# Design review: a nanobody against cytidine deaminase

The site on cytidine deaminase from Parenemella sanctibonifatiensis posed a problem of mixed chemistry. Its helices and loops set hydrophobic side chains among serines, threonines and charged residues. A binder had to cover the greasy surface while compensating any polar groups that it cut off from water.

All structures here were computed, and the effect of each mutation was inferred from those predictions rather than measured.

Target sequence: MDLPPLVSKALSAALSSGYIETTRSETGRFLAVLAAACTAPIAEIGTGSGVGAAWLRHGATDAVTVLTVEADDALAEVASAVFADDRIEVMHGDWEDVRPRGPFGLLAMDAAIAAQLPQPELIESLVPGGMLAIDDFGQFDGRHGLRSGLLENPGCVAAEVRIAEDCLIVLATRLP

Starting nanobody: EVQLVESGGGLVQAGGSLRLSCVASGIDLDDHFLAWYRQPPGNERDWVATIDGDDTEYADSVKGRFTVSRDNAKNTLYLQMNSLEPEDTATYYCWDYEYQIWGQGTLVTVSS

This is the structural model for those sequences.
Amino acid sequence: MDLPPLVSKALSAALSSGYIETTRSETGRFLAVLAAACTAPIAEIGTGSGVGAAWLRHGATDAVTVLTVEADDALAEVASAVFADDRIEVMHGDWEDVRPRGPFGLLAMDAAIAAQLPQPELIESLVPGGMLAIDDFGQFDGRHGLRSGLLENPGCVAAEVRIAEDCLIVLATRLP
Amino acid sequence: EVQLVESGGGLVQAGGSLRLSCVASGIDLDDHFLAWYRQPPGNERDWVATIDGDDTEYADSVKGRFTVSRDNAKNTLYLQMNSLEPEDTATYYCWDYEYQIWGQGTLVTVSS
Repeated sequence: MDLPPLVSKALSAALSSGYIETTRSETGRFLAVLAAACTAPIAEIGTGSGVGAAWLRHGATDAVTVLTVEADDALAEVASAVFADDRIEVMHGDWEDVRPRGPFGLLAMDAAIAAQLPQPELIESLVPGGMLAIDDFGQFDGRHGLRSGLLENPGCVAAEVRIAEDCLIVLATRLP
Repeated sequence: EVQLVESGGGLVQAGGSLRLSCVASGIDLDDHFLAWYRQPPGNERDWVATIDGDDTEYADSVKGRFTVSRDNAKNTLYLQMNSLEPEDTATYYCWDYEYQIWGQGTLVTVSS
């Protein structure tokens, strides 16, 4: 089964740059499904290898903006060059730089990043019915606090979704 | 059970050649994004080569000396290594992106 061309491009660039931690295929395909349902902008916090952003762009319709932000200068420059013609906006910055670009239909990040950010702010940045997707959740030591924060937030509903044996994602949907 | 198994490693003198094989069982490698990595003794795994469809890429340190290929009928990924140098000494692993799995590795030792 062939990877989407944009994903293959991002993965090749990441491996050539020595960056081996990439969005897993199962996680990427799941995110693409979520992205396909979006009519509002999509943002990824923590571009990393760019493979996650590529999966999001693959799933999203042409009308939907896909934005990814990376704080590391070198990673942001590589990702910007890789995606120059691919309708993915790469920002060098952090959450505070992305937040004004909302409200979002889908906001994606890993658990380590999510734990450093104010969860109510993340939920409030979504359109009603928009989703927050947090991956690498099962391997993150602080996951209990992160999960409790989302489950106790009256502004959203949340669930843990196991998409593969060691692939756990937390989804939260903003309520009207 | 899904497995990747590398073979073809061994001891070779500098300037020599080896061909490594990575045979898959329980999955089809056809059209998967596949890679070779190596782990020199006491070091981290380093990327060596990638094959995706007909497209191949190589680390600068092996370009021109190593060739990655695949035989879908045999469900096998190959790494042809020519003009070997002592710095190529490592355990070589194959990797499949779709399943996020590694083989167990095959040791290549290049003597001076």

In the starting model, binder F33, W47 and W95 lay against a target helix, all touching its L15, while binder Y37 met target I20. The binder's CDR3 loop placed Y97, E98 and Q100 along the target stretch from T23 to R29. Each variant was made from the running best, initially this design, and compared with it.

## The CDR1 edge

The first variant carried D31K and H32I, and its predicted binding was about the same as that of the running best. Binder D31 had rested against target D2, putting like charges close together. K31 kept the contact and removed the repulsion, while binder position 32 only grazed target M1 as either histidine or isoleucine. The charge clash may have cost little because chain ends tend to be mobile and well hydrated. Neither mutation was kept.

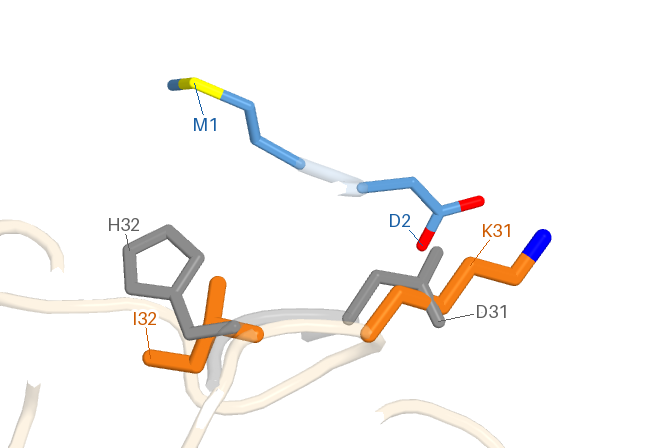
Binder mutations D31K and H32I beside target M1 and D2, with old side chains in gray, new ones in orange and target residues in blue. These views use one predicted model apiece and draw its polar contacts as dashes; the description keeps to bonds found in a majority of the models.

## The CDR2 and CDR3 contacts

D52M with E98D rendered the binder less potent in the prediction. Binder D52 in CDR2 had hydrogen-bonded to target S8. Binder E98 in CDR3 had touched target L3, hydrogen-bonded to target S25 and formed a salt bridge with target R29. Methionine offers little hydrogen bonding and aspartate has less reach than glutamate, but the variant could not be placed reliably on the target, so neither change could be singled out. The starting design stayed.

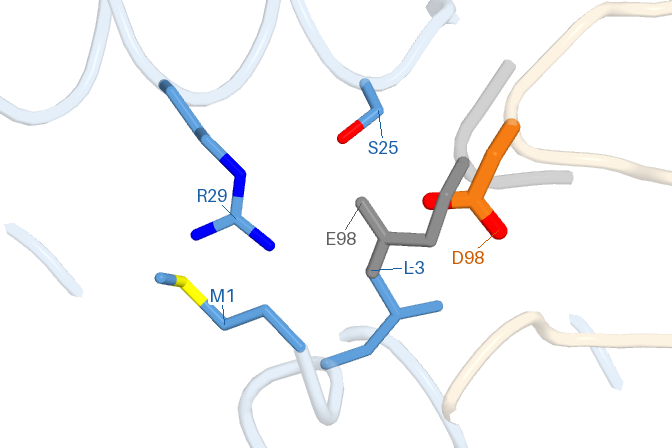
Binder mutation E98D with target M1, L3, S25 and R29.

Introducing D52L and Y97P lowered the predicted affinity. Binder Y97 had lain against target L3, L11 and S25, with hydrogen bonds to target W55 and the backbone of target T23. Proline lacks the aromatic ring and hydroxyl and also constrains a loop, while leucine at binder position 52 cannot make the side-chain bond to target S8. Any of these changes could have mattered. No dependable binding arrangement emerged, and the pair was dropped.

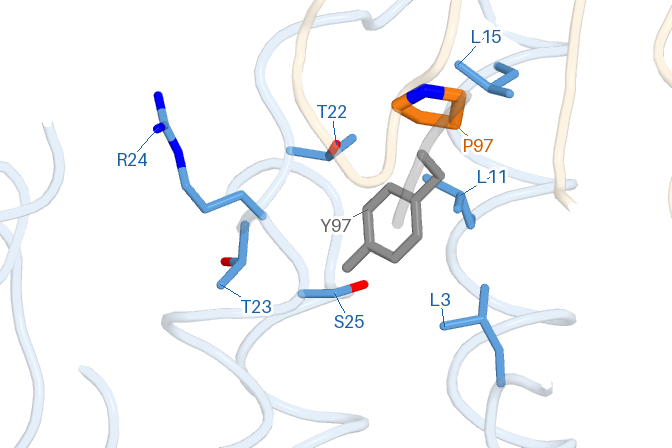
Binder mutation Y97P among target L3, L11, L15 and T22 through S25.

T50F together with Q100D improved the computed affinity. In CDR2, binder T50 had scarcely reached target L15, whereas the larger F50 lay against target S12 and L15. In CDR3, binder Q100 had rested on target R24, and D100 kept that contact while adding a salt bridge. Binder Y37 lost its contact with target I20.

Both mutations made chemical sense, one covering a leucine and the other pairing a carboxylate with an arginine, but this variant could not divide the credit. It became the running best.

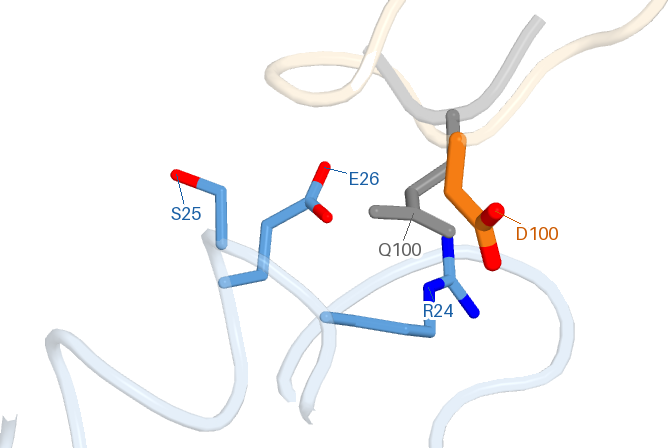
Binder mutation Q100D beside target R24, S25 and E26.

## Binder position 97 and the adjoining helix face

After Y97L and E98L, the predicted affinity was lower. The nanobody settled in a different orientation, where binder L97 only brushed target I20, T22 and R24, and binder L98 met target D166. The tyrosine's hydrogen bonds were gone, as were the glutamate's links to target S25 and R29. Hydrophobic bulk alone apparently could not hold this part of CDR3 in place, and the variant was set aside.

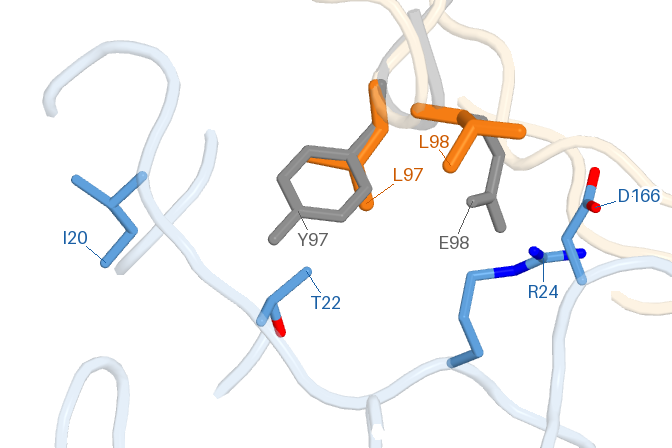
Binder mutations Y97L and E98L near target I20, T22, R24 and D166, with the old binder laid onto the new pose.

With Y97D alone, modelled binding deteriorated relative to the running best. The orientation changed again, leaving binder D97 in marginal contact with target I20. Aspartate is polar, but it was probably too short to reach the tyrosine's hydrogen-bond partners, and its charge would be poorly accommodated beside target L3 and L11. The tyrosine was retained.

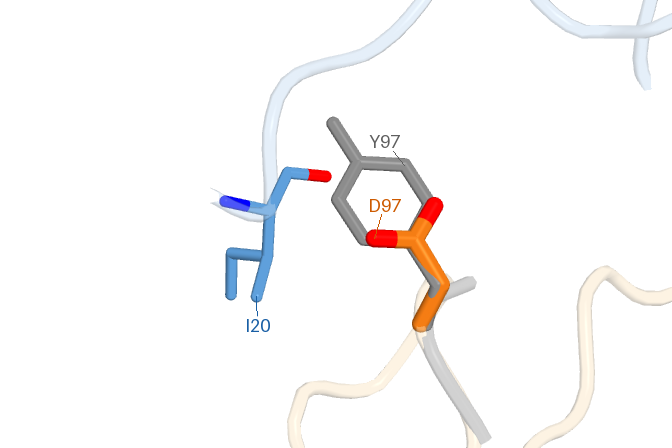
Binder mutation Y97D near target I20, with the old binder superimposed on the new pose.

Y97F with D100N was predicted to render the binder far less potent. Both are small chemical changes. Phenylalanine lacks the hydroxyl that had bonded to target T23 and W55, and asparagine lacks the charge that had paired with target R24. The model gave no trustworthy placement, so the new contacts were unknown, and this variant alone could not show which loss mattered more. Neither mutation was carried forward.

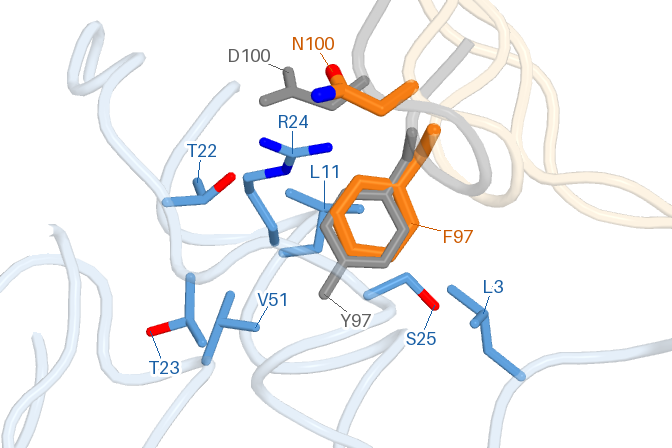
Binder mutations Y97F and D100N with target L3, L11, T22 through S25 and V51.

Introducing F33S and E98K sharply lowered the expected affinity. Binder F33 in CDR1 had covered target L3, L11 and L15, a leucine cluster for which a small, polar serine is a poor match. Lysine at binder position 98 reversed the charge that had faced target R29. Lost hydrophobic burial and new repulsion were both plausible causes, but the complex was too uncertain to inspect. The running best stood.

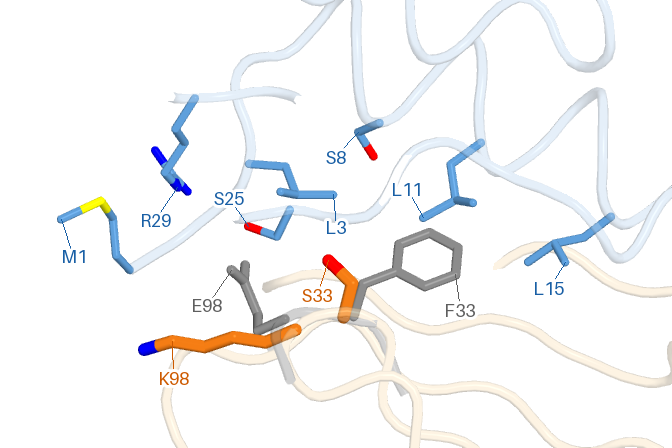
Binder mutations F33S and E98K with target residues including L3, L11, L15, S25 and R29.

Y97V on its own weakened the predicted affinity. Binder V97 touched target L15, giving up the tyrosine's contacts with target L3, L11, T23, S25 and W55. The surroundings adjusted: binder Y37 and W95 met target I20, and binder E98 formed a main-chain hydrogen bond with the backbone of target S25, while binder D100 lost its salt bridge to target R24. The new contacts apparently did not repay the losses, and valine was not adopted.

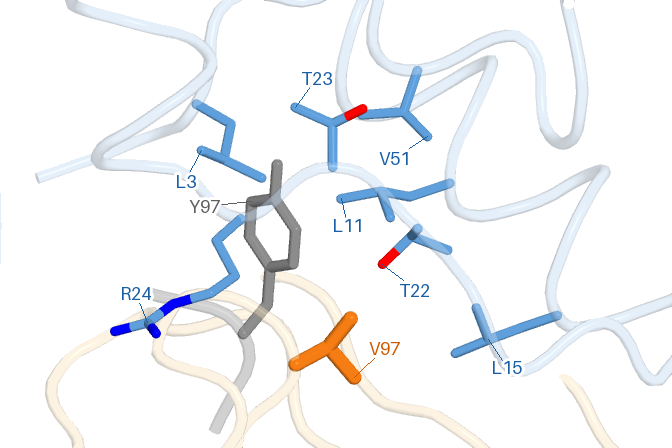
Binder mutation Y97V among target L3, L11, L15, T22 through R24 and V51.

After D28S and F50T, the computed affinity was about the same. Binder position 28 in CDR1 had no consistent contact with the target as either residue. Restoring threonine at binder position 50 gave up the packing against target S12 and left only a glancing touch on target L15.

That this cost so little suggested that Q100D had supplied much of the earlier gain, although the accompanying D28S kept the comparison from being clean. The running best, with D28 and F50, was retained.

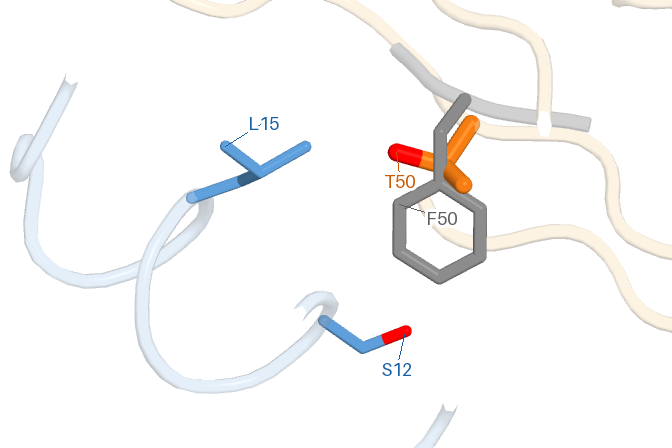
Binder mutation F50T beside target S12 and L15.

For the variant with F33V and Y97I, predicted binding deteriorated greatly. Binder F33 and Y97 had both leaned on target L3 and L11, and each was replaced by a smaller, branched aliphatic residue. The replacements remained hydrophobic, but they probably covered less of this surface and could not reproduce the tyrosine's hydrogen bonds. No reliable complex was obtained, and both mutations were discarded.

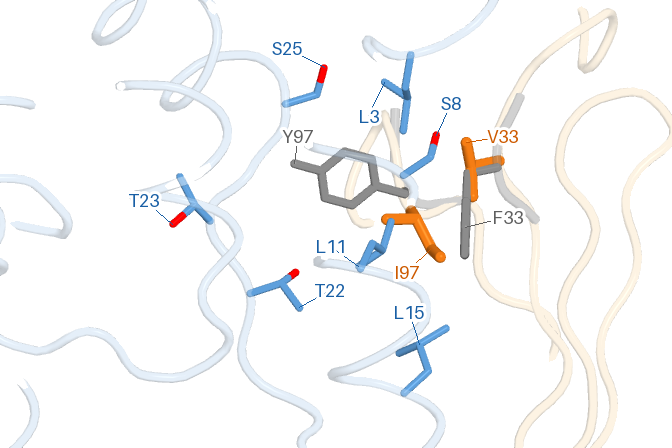
Binder mutations Y97I and F33V near target L3, S8, L11, L15, T22, T23 and S25, with the variant laid onto the earlier design's pose.

F50L with Y97A rendered the binder less potent in the model. Binder L50 touched target S12 and L15 just as phenylalanine had. Binder A97, however, was left with only a hydrogen bond from its backbone to target S25. Binder E98 lost its salt bridge to target R29 and came up against the like-charged target D2. Binder D52 lost its bond to target S8, which binder F33 now touched. The contacts pointed toward the missing tyrosine as the likelier cause without proving it. The pair was not kept.

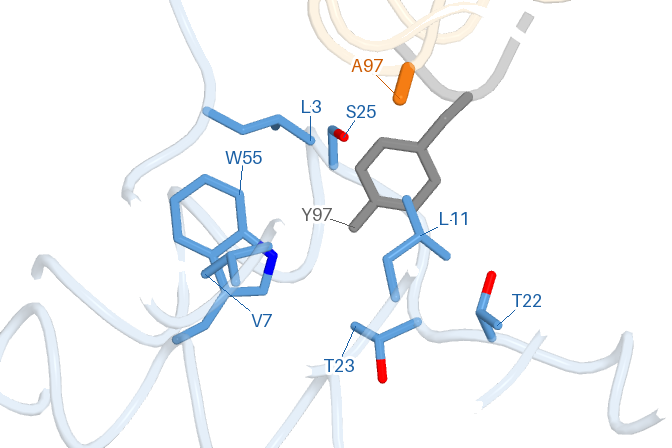
Binder mutation Y97A among target L3, V7, L11, T22, T23, S25 and W55.

Introducing Y97F alone lowered the predicted affinity by a large margin. Removing just the hydroxyl left the nanobody without a credible position on the target, so D100N had not been needed for the earlier large loss. The hydrogen bonds to target W55 and the backbone of target T23 probably helped to anchor the ring, which fitted the poorer result of every variant lacking this tyrosine. The contacts did not explain why phenylalanine fared worse than valine or aspartate. Binder Y97 stayed.

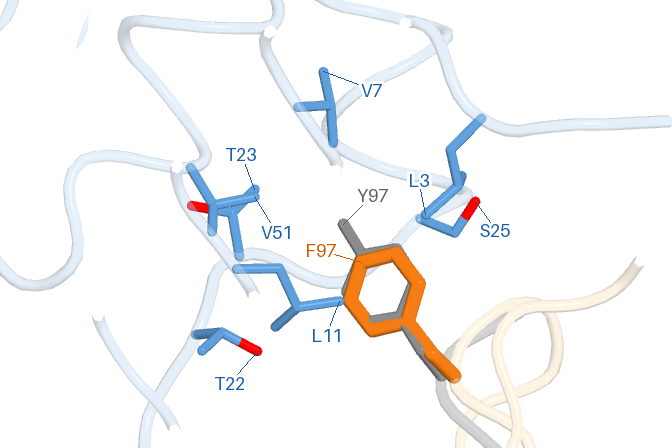
Binder mutation Y97F among target L3, V7, L11, T22, T23, S25 and V51.

## The polar rim at CDR2 and CDR3

E57D together with E98D improved the predicted affinity. Binder E57 in CDR2 had made no lasting contact, whereas the shorter D57 hydrogen-bonded to target S16. Binder D98 stayed against target L3 and used its backbone to hydrogen-bond with target S25 and R29, replacing the glutamate's side-chain bond and salt bridge. Binder F33 lost contact with target L3, and binder D52 lost its bond to target S8.

Shorter, less flexible side chains may have allowed a better fit, but neither mutation was tested alone. E98D had also appeared in a poorer variant, alongside D52M in the starting design, so that earlier loss may have reflected its partner or its background. Both aspartates entered the new running best.

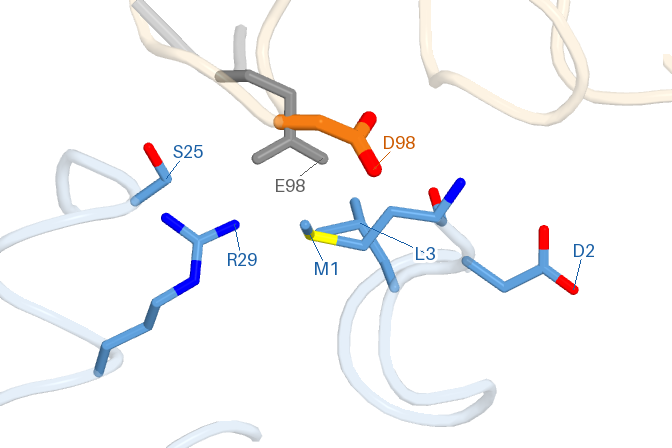
Binder mutation E98D with target M1, D2, L3, S25 and R29.

With D52K, modelled binding improved relative to the running best. By this stage binder D52 only skimmed target S8, so it had no hydrogen bond to give up. K52 packed against that serine, plausibly through its long aliphatic stem, and no salt bridge appeared to account for the gain. Methionine and leucine had been tried here only alongside CDR3 mutations, while the aspartate's bond was still intact, so it remained unclear whether length or charge mattered more. D52K was kept.

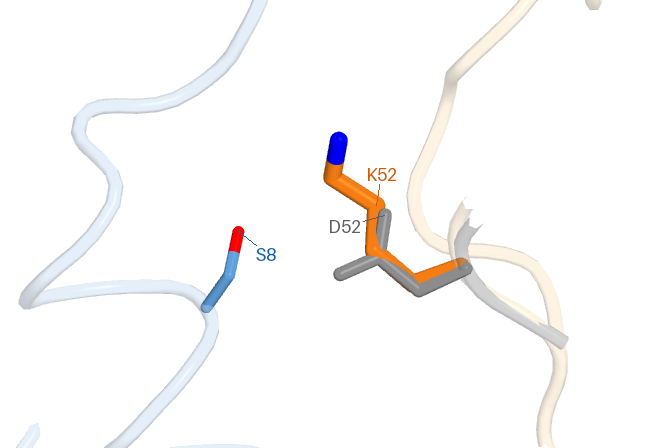
Binder mutation D52K beside target S8.

## The interface as a whole

The best design overall carried T50F, D52K, E57D, E98D and Q100D. Its predicted binding was far better than that of the starting nanobody, and its interface was modelled with confidence.

Final sequence: EVQLVESGGGLVQAGGSLRLSCVASGIDLDDHFLAWYRQPPGNERDWVAFIKGDDTDYADSVKGRFTVSRDNAKNTLYLQMNSLEPEDTATYYCWDYDYDIWGQGTLVTVSS

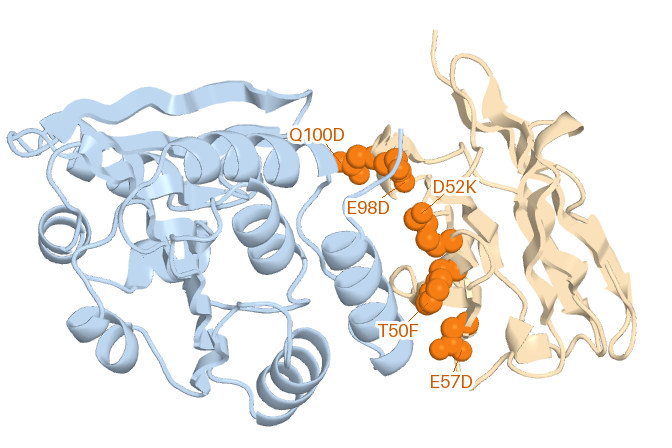
The whole final complex, with the target in pale blue, the binder in pale orange and side chains that differ from the start as orange spheres.

Above all, the predictions favored tyrosine at binder position 97. Its ring lay among target L3, V7 and L11, and its hydroxyl bonded to target W55 and the backbone of target T23. Around it, the favored design kept an aromatic surface, with binder F33 and W47 over the target helix bearing L11 and L15, binder W95 against target L11 and T22, and binder Y37 on target I20. Of these, only F33 was mutated, and never alone, so their individual importance was less certain. Binder position 50 appeared to accept either phenylalanine or threonine.

At the rim, the predictions favored short acidic side chains on the binder: D100 paired with target R24, D57 bonded to target S16, and D98 presented its backbone to target S25 and R29. Each arrived with a second mutation. Lysine at binder position 52, against target S8, was the only gain traced to a single change, and relieving the charge clash near target D2 brought no evident benefit.

The changes to avoid, according to the predictions, were replacements of binder Y97, even by phenylalanine. Variants that shrank binder F33 or put leucine or lysine at binder position 98 were also disfavored, though always in combination with another mutation.